Shaping a minibinder against Peptidase E

The binder covers a mixed surface on Peptidase E: a helix near the start of the chain, a neighboring patch of strands, and a long, mostly looped stretch near the end. A script chooses mutations in this three-helix, 71-residue minibinder, and each variant is compared with the baseline, the best design so far. Every structure and binding outcome here comes from computation, not measurement.

Target sequence: MGGGGFTMEPEVPALDHFLLSLTGKREPRLLYLPTASGDPVEQVDRFHAAYDGTAAATTVLSLFRLHENPVALHGLVLGHDLVYVGGGSMRNMLAIWREHGLDAILREAWEHGIVLAGLSAGAMCWFAGGITKSGGRPAPIAGLGLLPYSFSAHRDGDPDRLPAYREAVRTGALPAGWAADDGVGLLFEGDRLVMAVSSRPGAGAARIEADGTETEIAVQELPRADDRALRPVPHDILEFRALRRARG

Starting binder: MKTYKEQLEERLDFVLKQFKEGKLSFREAILMGKILLIYFYRTQPEDDIITEKEIKEIREKFMKKLEELAQ

Modelled complex:
């Protein structure tokens, strides 16, 4: 999942509520990894606050305090329904994750059907690579490669990132992938893009090919959602898929 | 102005179109439909609701259309 989220549009929480819907759970357990930004208190507080008044249980993992217990990390991560990764320095985050073996745990979580989501660097990290500006100029950076594509965030908000991304794909420094505006979420099932949604009118995304072809993809705009008055979901809606599995 | 219910129905129709065009598998279309039903029901405004009876009817209609396209 990429682009947008509760930290980018705090007064329009449609993507945060969309994340809840992805779990398919009445009382989803959500895990926040703020590693890329160094666990700032304000972001941690905003994460918890985004789900206040919902049935979601929220947990934040600080690797700075759990370094010595990798078994506890495995059980913690696999005990959640969704893992959300915050933005910041992708290079720093990946270095810390590798030190703790969290990269391997997250791959296992993904293979077990746990939803992996992220914002900016946190979205980009699931892909084979994207564009970083942590060195001052935009440059390609490798991700975890769960998805064999590239991803570039901030298409509409960062004018020097998109040309660098196009060049990286053209030269083969990055594989083909997507560039997304802020507020756009890309939903993958396995390695297939199955839906794109937007929290902002007019926000979009494009597929970027090595031959220079750039194709806008269909994006479904989500209605604004207030975080008040969320409705419990009927049980039979939550079991929707079970009724059809026998057909296969 | 479209009701919240009508907006949901439009998004589900788009999923059916993508399935018909071969852009989604049957399983993927079911998953997308489920996600949309959950989102719209959970986030419905107090003055523009989708009743429990209505959401069940929408789900049944969606599944029926999807199964017809799959044949």
């Amino acid at each position: 999942m990429g682009g947008g989220g509760f930290t980018m549009e705090p007064e329009v929480p449609a993507l945060d509520h969309f994340l809840l819907s992805l779990t398919g759970k009445r009382e989803p357990r959500l895990l926040y990894l703020p590693t890329a930004s160094g666990d700032p208190v304000e972001q941690v507080d905003r994460f918890h606050a985004a789900y206040d008044g919902t049935a979601a249980a929220t947990t934040v993992l600080s690797l700075f305090r759990l370094h010595e217990n990798p078994v506890a990390l495995h059980g913690l991560v696999l005990g959640h329904d969704l893992v959300y990764v915050g933005g910041g320095s992708m290079r720093n985050m990946l270095a810390i994750w590798r030190e703790h073996g969290l990269d391997a745990i997250l791959r296992e979580a993904w293979e077990h059907g746990i939803v992996l989501a992220g914002l900016s660097a946190g979205a980009m990290c699931w892909f084979a690579g994207g564009i970083t500006k942590s060195g001052g100029r935009p440059a390609p950076i490798a991700g975890l490669g769960l998805l064999p594509y590239s991803f570039s965030a901030h298409r509409d908000g960062d004018p020097d990132r998109l040309p660098a991304y196009r060049e990286a794909v053209r030269t083969g420094a990055l594989p083909a992938g997507w560039a997304a505006d802020d507020g756009v979420g890309l939903l993958f099932e396995g390695d297939r893009l199955v839906m794109a949604v937007s929290s902002r009118p007019g926000a979009g995304a494009a597929r970027i090919e090595a031959d220079g072809t750039e194709t806008e993809i269909a994006v479904q705009e989500l209605p604004r959602a207030d975080d008040r008055a969320l409705r419990p979901v009927p049980h039979d809606i939550l079991e929707f898929r079970a009724l059809r599995r026998a057909r296969g | 102005m479209k009701t919240y219910k009508e907006q949901l129905e439009e998004r589900l129709d788009f999923v059916l179109k993508q399935f018909k065009e071969g852009k989604l598998s049957f399983r993927e279309a079911i998953l997308m439909g489920k996600i949309l039903l959950i989102y719209f029901y959970r986030t419905q405004p107090e003055d523009d609701i989708i009743t429990e009876k209505e959401i069940k009817e929408i789900r049944e209609k969606f599944m029926k259309k999807l199964e017809e396209l799959a044949q």

1. Problem: Binder Tyr39 rests against target His17, Phe18 and Leu222 and hydrogen-bonds to Ser21 and the Pro223 backbone, while binder Ile55 touches target Ile237. What does Y39T/I55L do? Solution: Computed binding goes down sharply, so the baseline stays. Leu55 keeps its predecessor's contact and adds target Pro234, but Thr39 only hydrogen-bonds to target Ser21. Losing the aromatic ring is the likely cost.

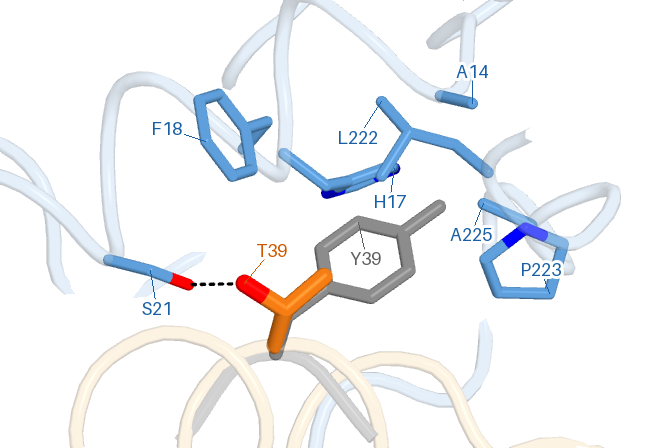
Y39T near target His17, Phe18 and Pro223, with the old side chain gray, the new one orange and target residues blue. The close-ups each come from a single predicted structure, whose polar contacts are dashed; the description keeps to bonds found in a majority of the models.

2. Problem: Binder Glu46, in a loop, grazes target Ala229 and Arg231. Binder Arg59, in helix 3, hydrogen-bonds to the target's Asp236 backbone and touches Ile237 and Phe240. How does E46Y/R59L fare? Solution: It is predicted to be tolerated, but is not kept. Tyr46 meets target Ala229, and Leu59 retains target Ile237 and Phe240, suggesting that the hydrogen bond is dispensable.

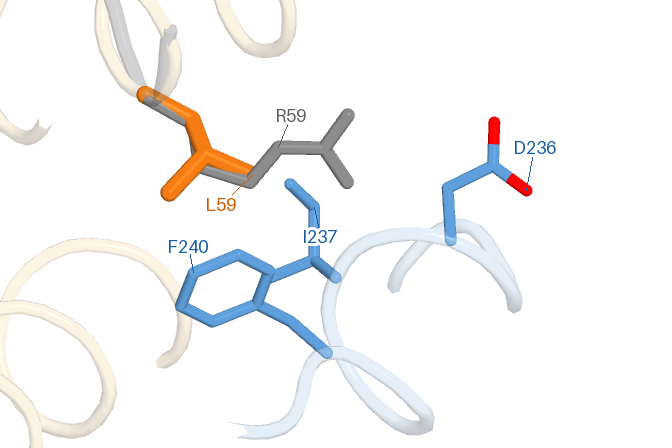
R59L beside target Asp236, Ile237 and Phe240.

3. Problem: In binder helix 2, Leu31 touches target Glu189, and Met32 covers target Leu187, Val194 and Met195. What follows from L31D/M32K? Solution: It is expected to reduce affinity greatly and is dropped. Asp31 faces the like charge of target Glu189, while Lys32 hydrogen-bonds to the target's Val194 backbone but brings charge onto a nonpolar patch. Either could be responsible.

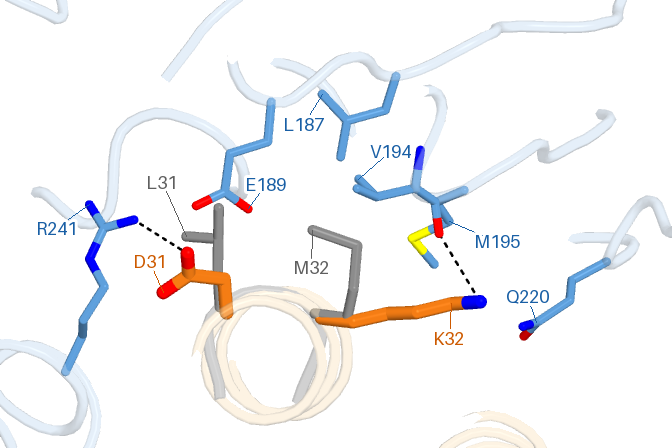
L31D/M32K with target Leu187, Glu189, Val194 and Met195.

4. Problem: Binder Tyr41 lies along the target loop from Arg231 to Pro234. Does Y41W change anything? Solution: Computed binding holds steady, as does the baseline. Trp41 reaches target Ile237 and hydrogen-bonds to the Pro232 backbone, but binder Arg42 loses its backbone bond to target Arg231. Gains and losses may cancel.

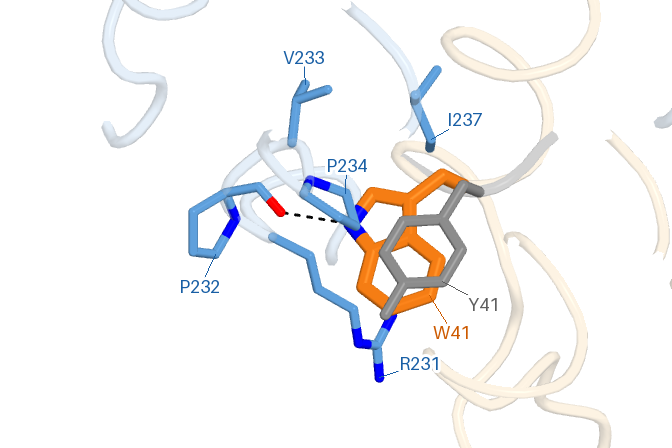
Y41W along target Arg231 to Pro234, with Ile237.

5. Problem: Binder Ile35 sits against Phe18 and Leu22 on the target helix. What happens with I35Q? Solution: It is predicted to be very damaging and is discarded. Gln35 keeps both contacts and hydrogen-bonds to target Ser21, which loses its bond to the binder's Tyr39 backbone. A long, flexible polar side chain probably fits this spot poorly.

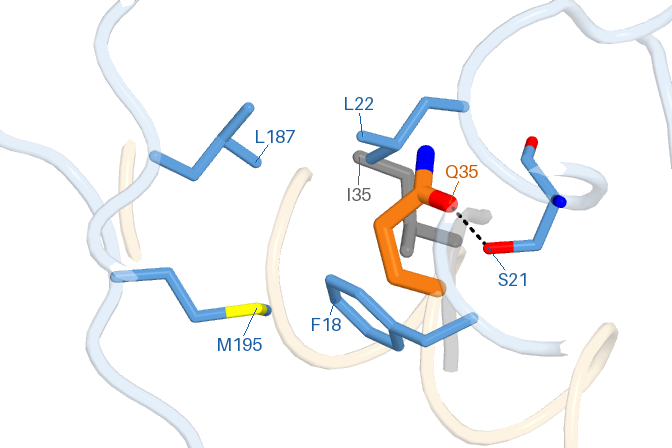
I35Q facing target Phe18, Ser21 and Leu22.

6. Problem: Binder Ile38 nestles among target Ser21, Val233 and Leu238, while binder Glu46 skims the target loop. What is the effect of I38N/E46I? Solution: It is predicted to impair binding and is set aside. Asn38 keeps the same neighbors, and Ile46 makes no lasting contact. Placing an amide among largely nonpolar groups is a plausible cause.

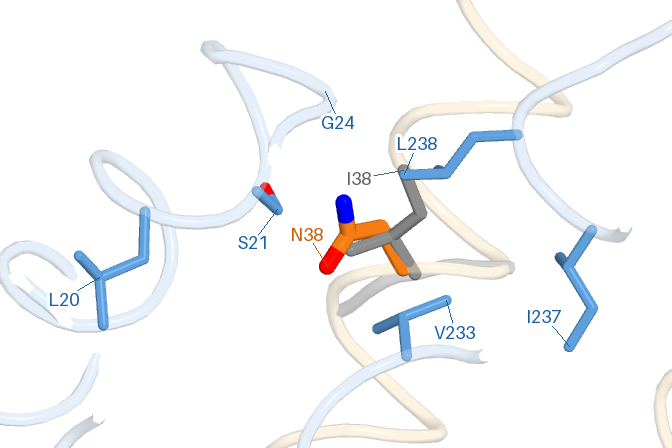
I38N among target Ser21, Val233 and Leu238.

7. Problem: Binder Lys34 touches target Leu238 and Phe240, hydrogen-bonding to the former's backbone. How does K34R compare? Solution: Predicted affinity is about the same, and lysine stays. Arg34 adds a hydrogen bond to the target's Gly24 backbone but approaches target Arg241, whose positive charge may offset the gain.

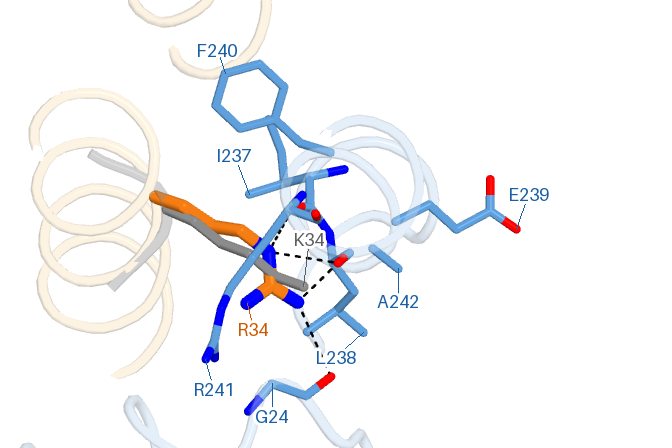
K34R with target Gly24, Leu238, Phe240 and Arg241.

8. Problem: Binder Arg11, in helix 1, touches target Gln220 and hydrogen-bonds to the Glu221 backbone. Binder Gly33, in helix 2, has no stable target contact. What does R11Q/G33A do? Solution: It is predicted to improve binding and becomes the baseline. Gln11 keeps the backbone bond and also hydrogen-bonds with target Gln220. Ala33 only brushes target Phe240, though alanine may steady the helix. Either mutation could account for the gain.

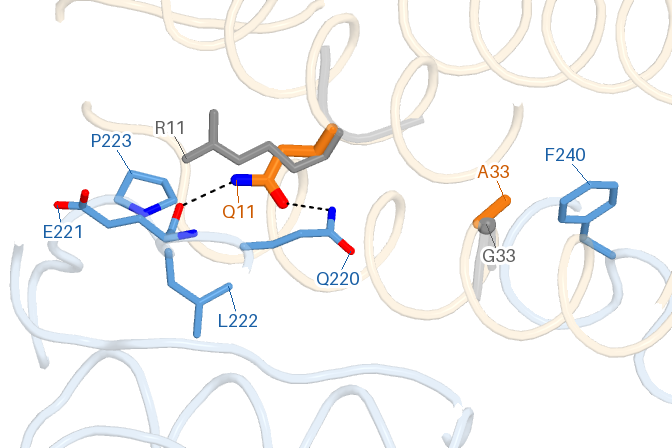
R11Q/G33A with target Gln220, Glu221 and Phe240.

9. Problem: Binder Leu31 meets target Glu189, and binder Tyr41 lines target Arg231 to Pro234. Where does L31I/Y41P lead? Solution: Computed binding goes down steeply, and neither mutation is kept. Both new residues scarcely reach the target. Proline lacks the aromatic surface and a backbone hydrogen-bond donor, so it may also distort the end of helix 2.

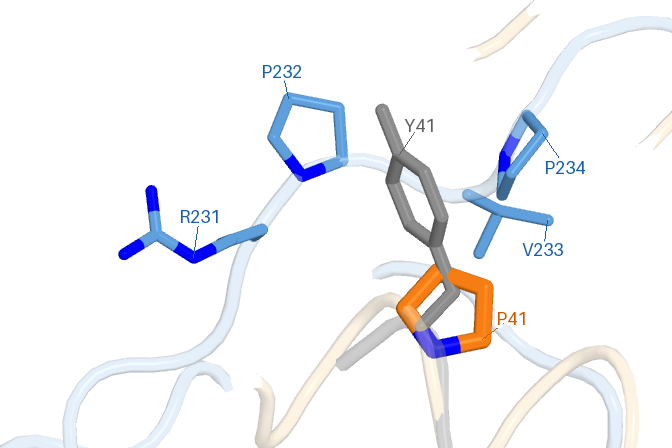
Y41P beside target Arg231 to Pro234.

10. Problem: Binder Tyr4, early in helix 1, leans on target Pro223. What comes of Y4R? Solution: It is expected to enhance affinity and joins the baseline. Arg4 keeps that contact and hydrogen-bonds to the target's Arg224 backbone. Binder Gln7 and Thr43 also gain bonds to the target backbone, at Glu221 and Asp226 respectively. Better engagement of this loop probably explains the result.

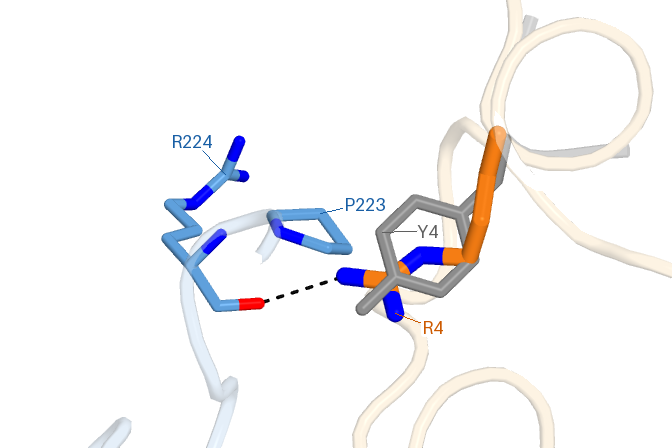
Y4R next to target Pro223 and Arg224.

11. Problem: Binder Phe14 touches target Ala218 and Gln220. Binder Arg42 contacts target Leu20 and Val233 and pairs backbones with Arg231. How does F14Y/R42E fare? Solution: It is expected to reduce affinity, so the baseline stands. Tyr14 keeps the same partners. Glu42 leaves target Leu20 but hydrogen-bonds to the Val233 backbone, while binder Ile38 loses target Val233 and binder Tyr39 loses its bond to target Ser21. These nearby losses may outweigh the gains.

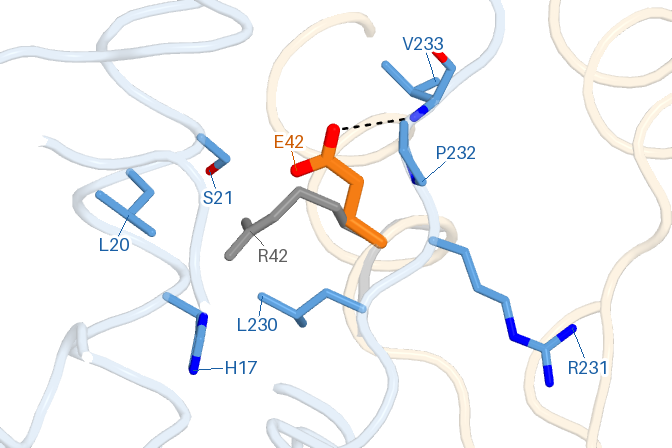
R42E with target Leu20, Arg231, Pro232 and Val233.

12. Problem: Binder Arg27 touches target Met1, and binder Ile35 now contacts target Phe18, Ser21 and Leu22. What about R27K/I35V? Solution: The pair is predicted to be tolerated, but is not carried forward. Lys27 shifts to target Ala242, and Val35 preserves isoleucine's contacts, suggesting that a smaller branched side chain suffices.

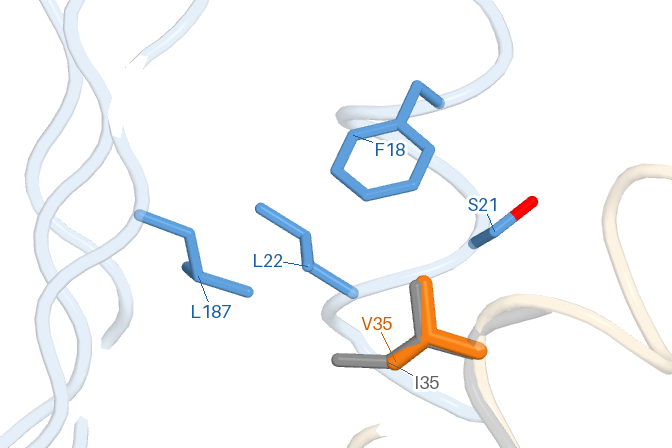
I35V facing target Phe18, Ser21 and Leu22.

13. Problem: Binder Met32 covers target Leu187, Val194 and Met195, while binder Ile35 faces the target helix. What does M32A/I35T bring? Solution: It is predicted to be advantageous and becomes the baseline. Ala32 hardly reaches the strands, while Thr35 retains target Phe18, Ser21 and Leu22. Binder Leu31 gains target Leu22, and binder Tyr39 gains target Ala225. Smaller side chains may let helix 2 settle better, though their separate effects are unknown.

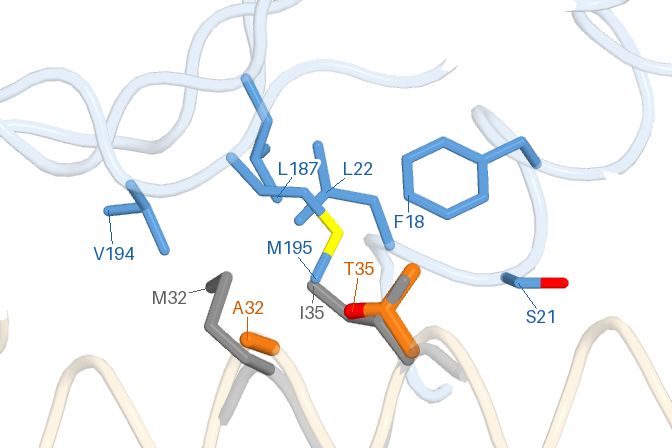
M32A/I35T with target Phe18, Ser21, Leu22, Val194 and Met195.

14. Problem: Binder Ile55 and Arg59 both touch target Ile237, and the arginine also meets target Phe240 and forms a salt bridge with Asp236. What follows from I55L/R59M? Solution: Computed binding is essentially unchanged, and the baseline remains. The nonpolar contacts persist, Leu55 adds target Pro234, and binder Lys56 takes over the salt bridge, perhaps compensating for the arginine.

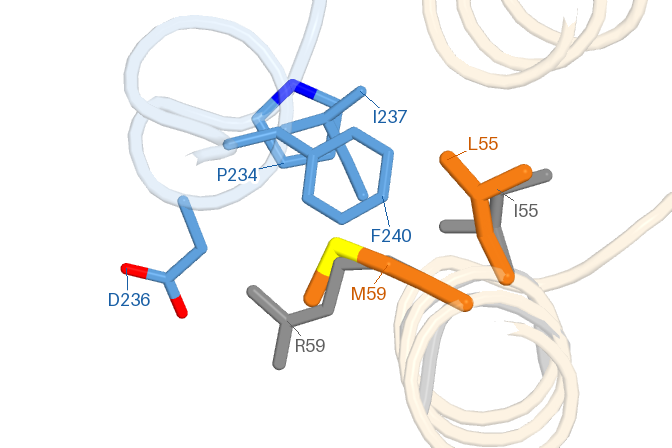
I55L/R59M near target Pro234, Asp236, Ile237 and Phe240.

15. Problem: Binder Leu24, in a loop, rests on target Val194. Does L24V matter? Solution: It is predicted to be neutral and is not adopted. Val24 reaches the same residue, so leucine's extra length appears unnecessary.

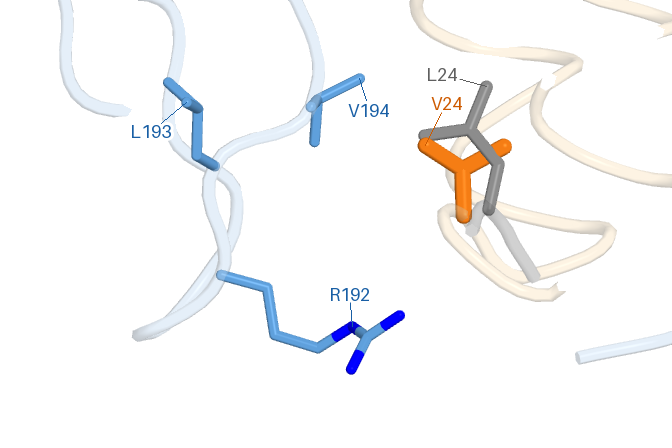
L24V beside target Arg192, Leu193 and Val194.

16. Problem: Binder Met63, in helix 3, lies against target Phe240. What is the effect of M63T? Solution: Expected affinity stays level, and methionine remains. Thr63 only grazes the ring, which suggests that this contact contributes little.

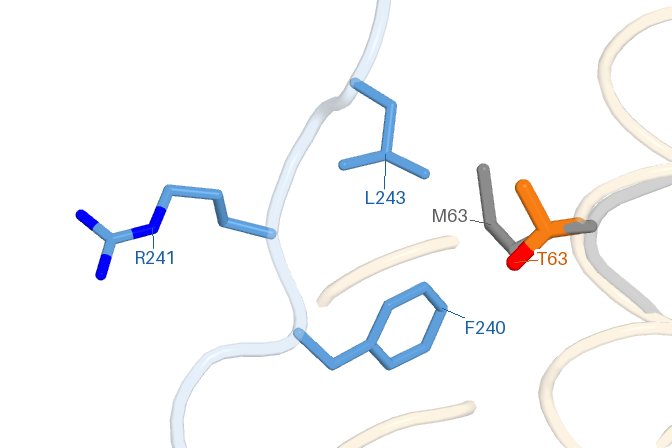
M63T near target Phe240, Arg241 and Leu243.

17. Problem: Binder Ile38 contacts target Ser21, Val233 and Leu238, while binder Tyr39 bridges the target helix and the loop around Pro223. How does I38V/Y39V compare? Solution: It is predicted to impair binding severely and is dropped. Val38 loses target Leu238, and Val39 retains only target Phe18 and Pro223, without hydrogen bonds. As in variant 1, tyrosine's removal is the likeliest cause, though neither variant isolates it.

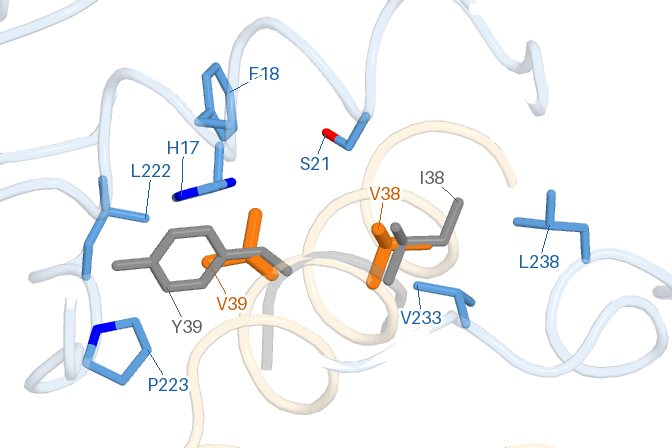
I38V/Y39V with target His17, Phe18, Pro223, Val233 and Leu238.

The best design is variant 13, carrying Y4R/R11Q/M32A/G33A/I35T. It is predicted to bind far better than the start, with a confidently modelled interface.

Final binder: MKTRKEQLEEQLDFVLKQFKEGKLSFREAILAAKTLLIYFYRTQPEDDIITEKEIKEIREKFMKKLEELAQ

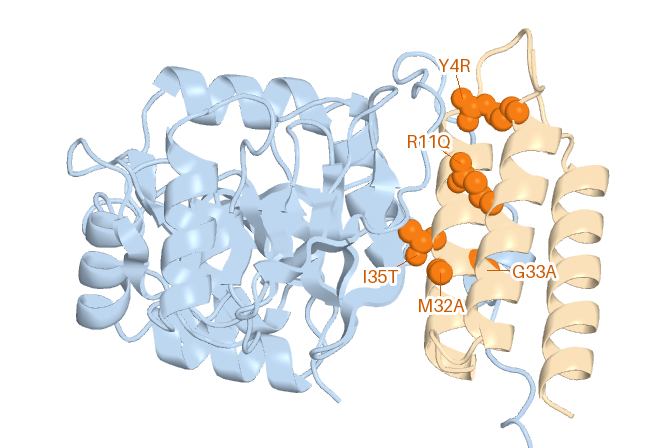
The final complex, with the target pale blue, the binder pale orange and side chains that differ from the start as orange spheres.

What does this target want? The predictions favor an interface carried by binder helix 2, with tyrosine at 39 bridging the target's helix and loop, a nonpolar residue at 38, an aromatic ring at 41 and leucine at 31. At binder position 35, shape appears to matter more than polarity: isoleucine, valine and threonine all branch near the backbone and are accommodated, whereas glutamine is not.

They also favor binder side chains that hydrogen-bond to the target's loop backbone, such as Arg4 and Gln11, the latter tested only alongside Ala33. Binder position 32 can be small, at least with Thr35, and positions 24, 55, 59 and 63 allow some latitude. The binder changes to avoid, judging mostly from paired mutations, are shrinking Tyr39, amides at 35 or 38, proline at 41, glutamate at 42, and charges at 31 and 32 together.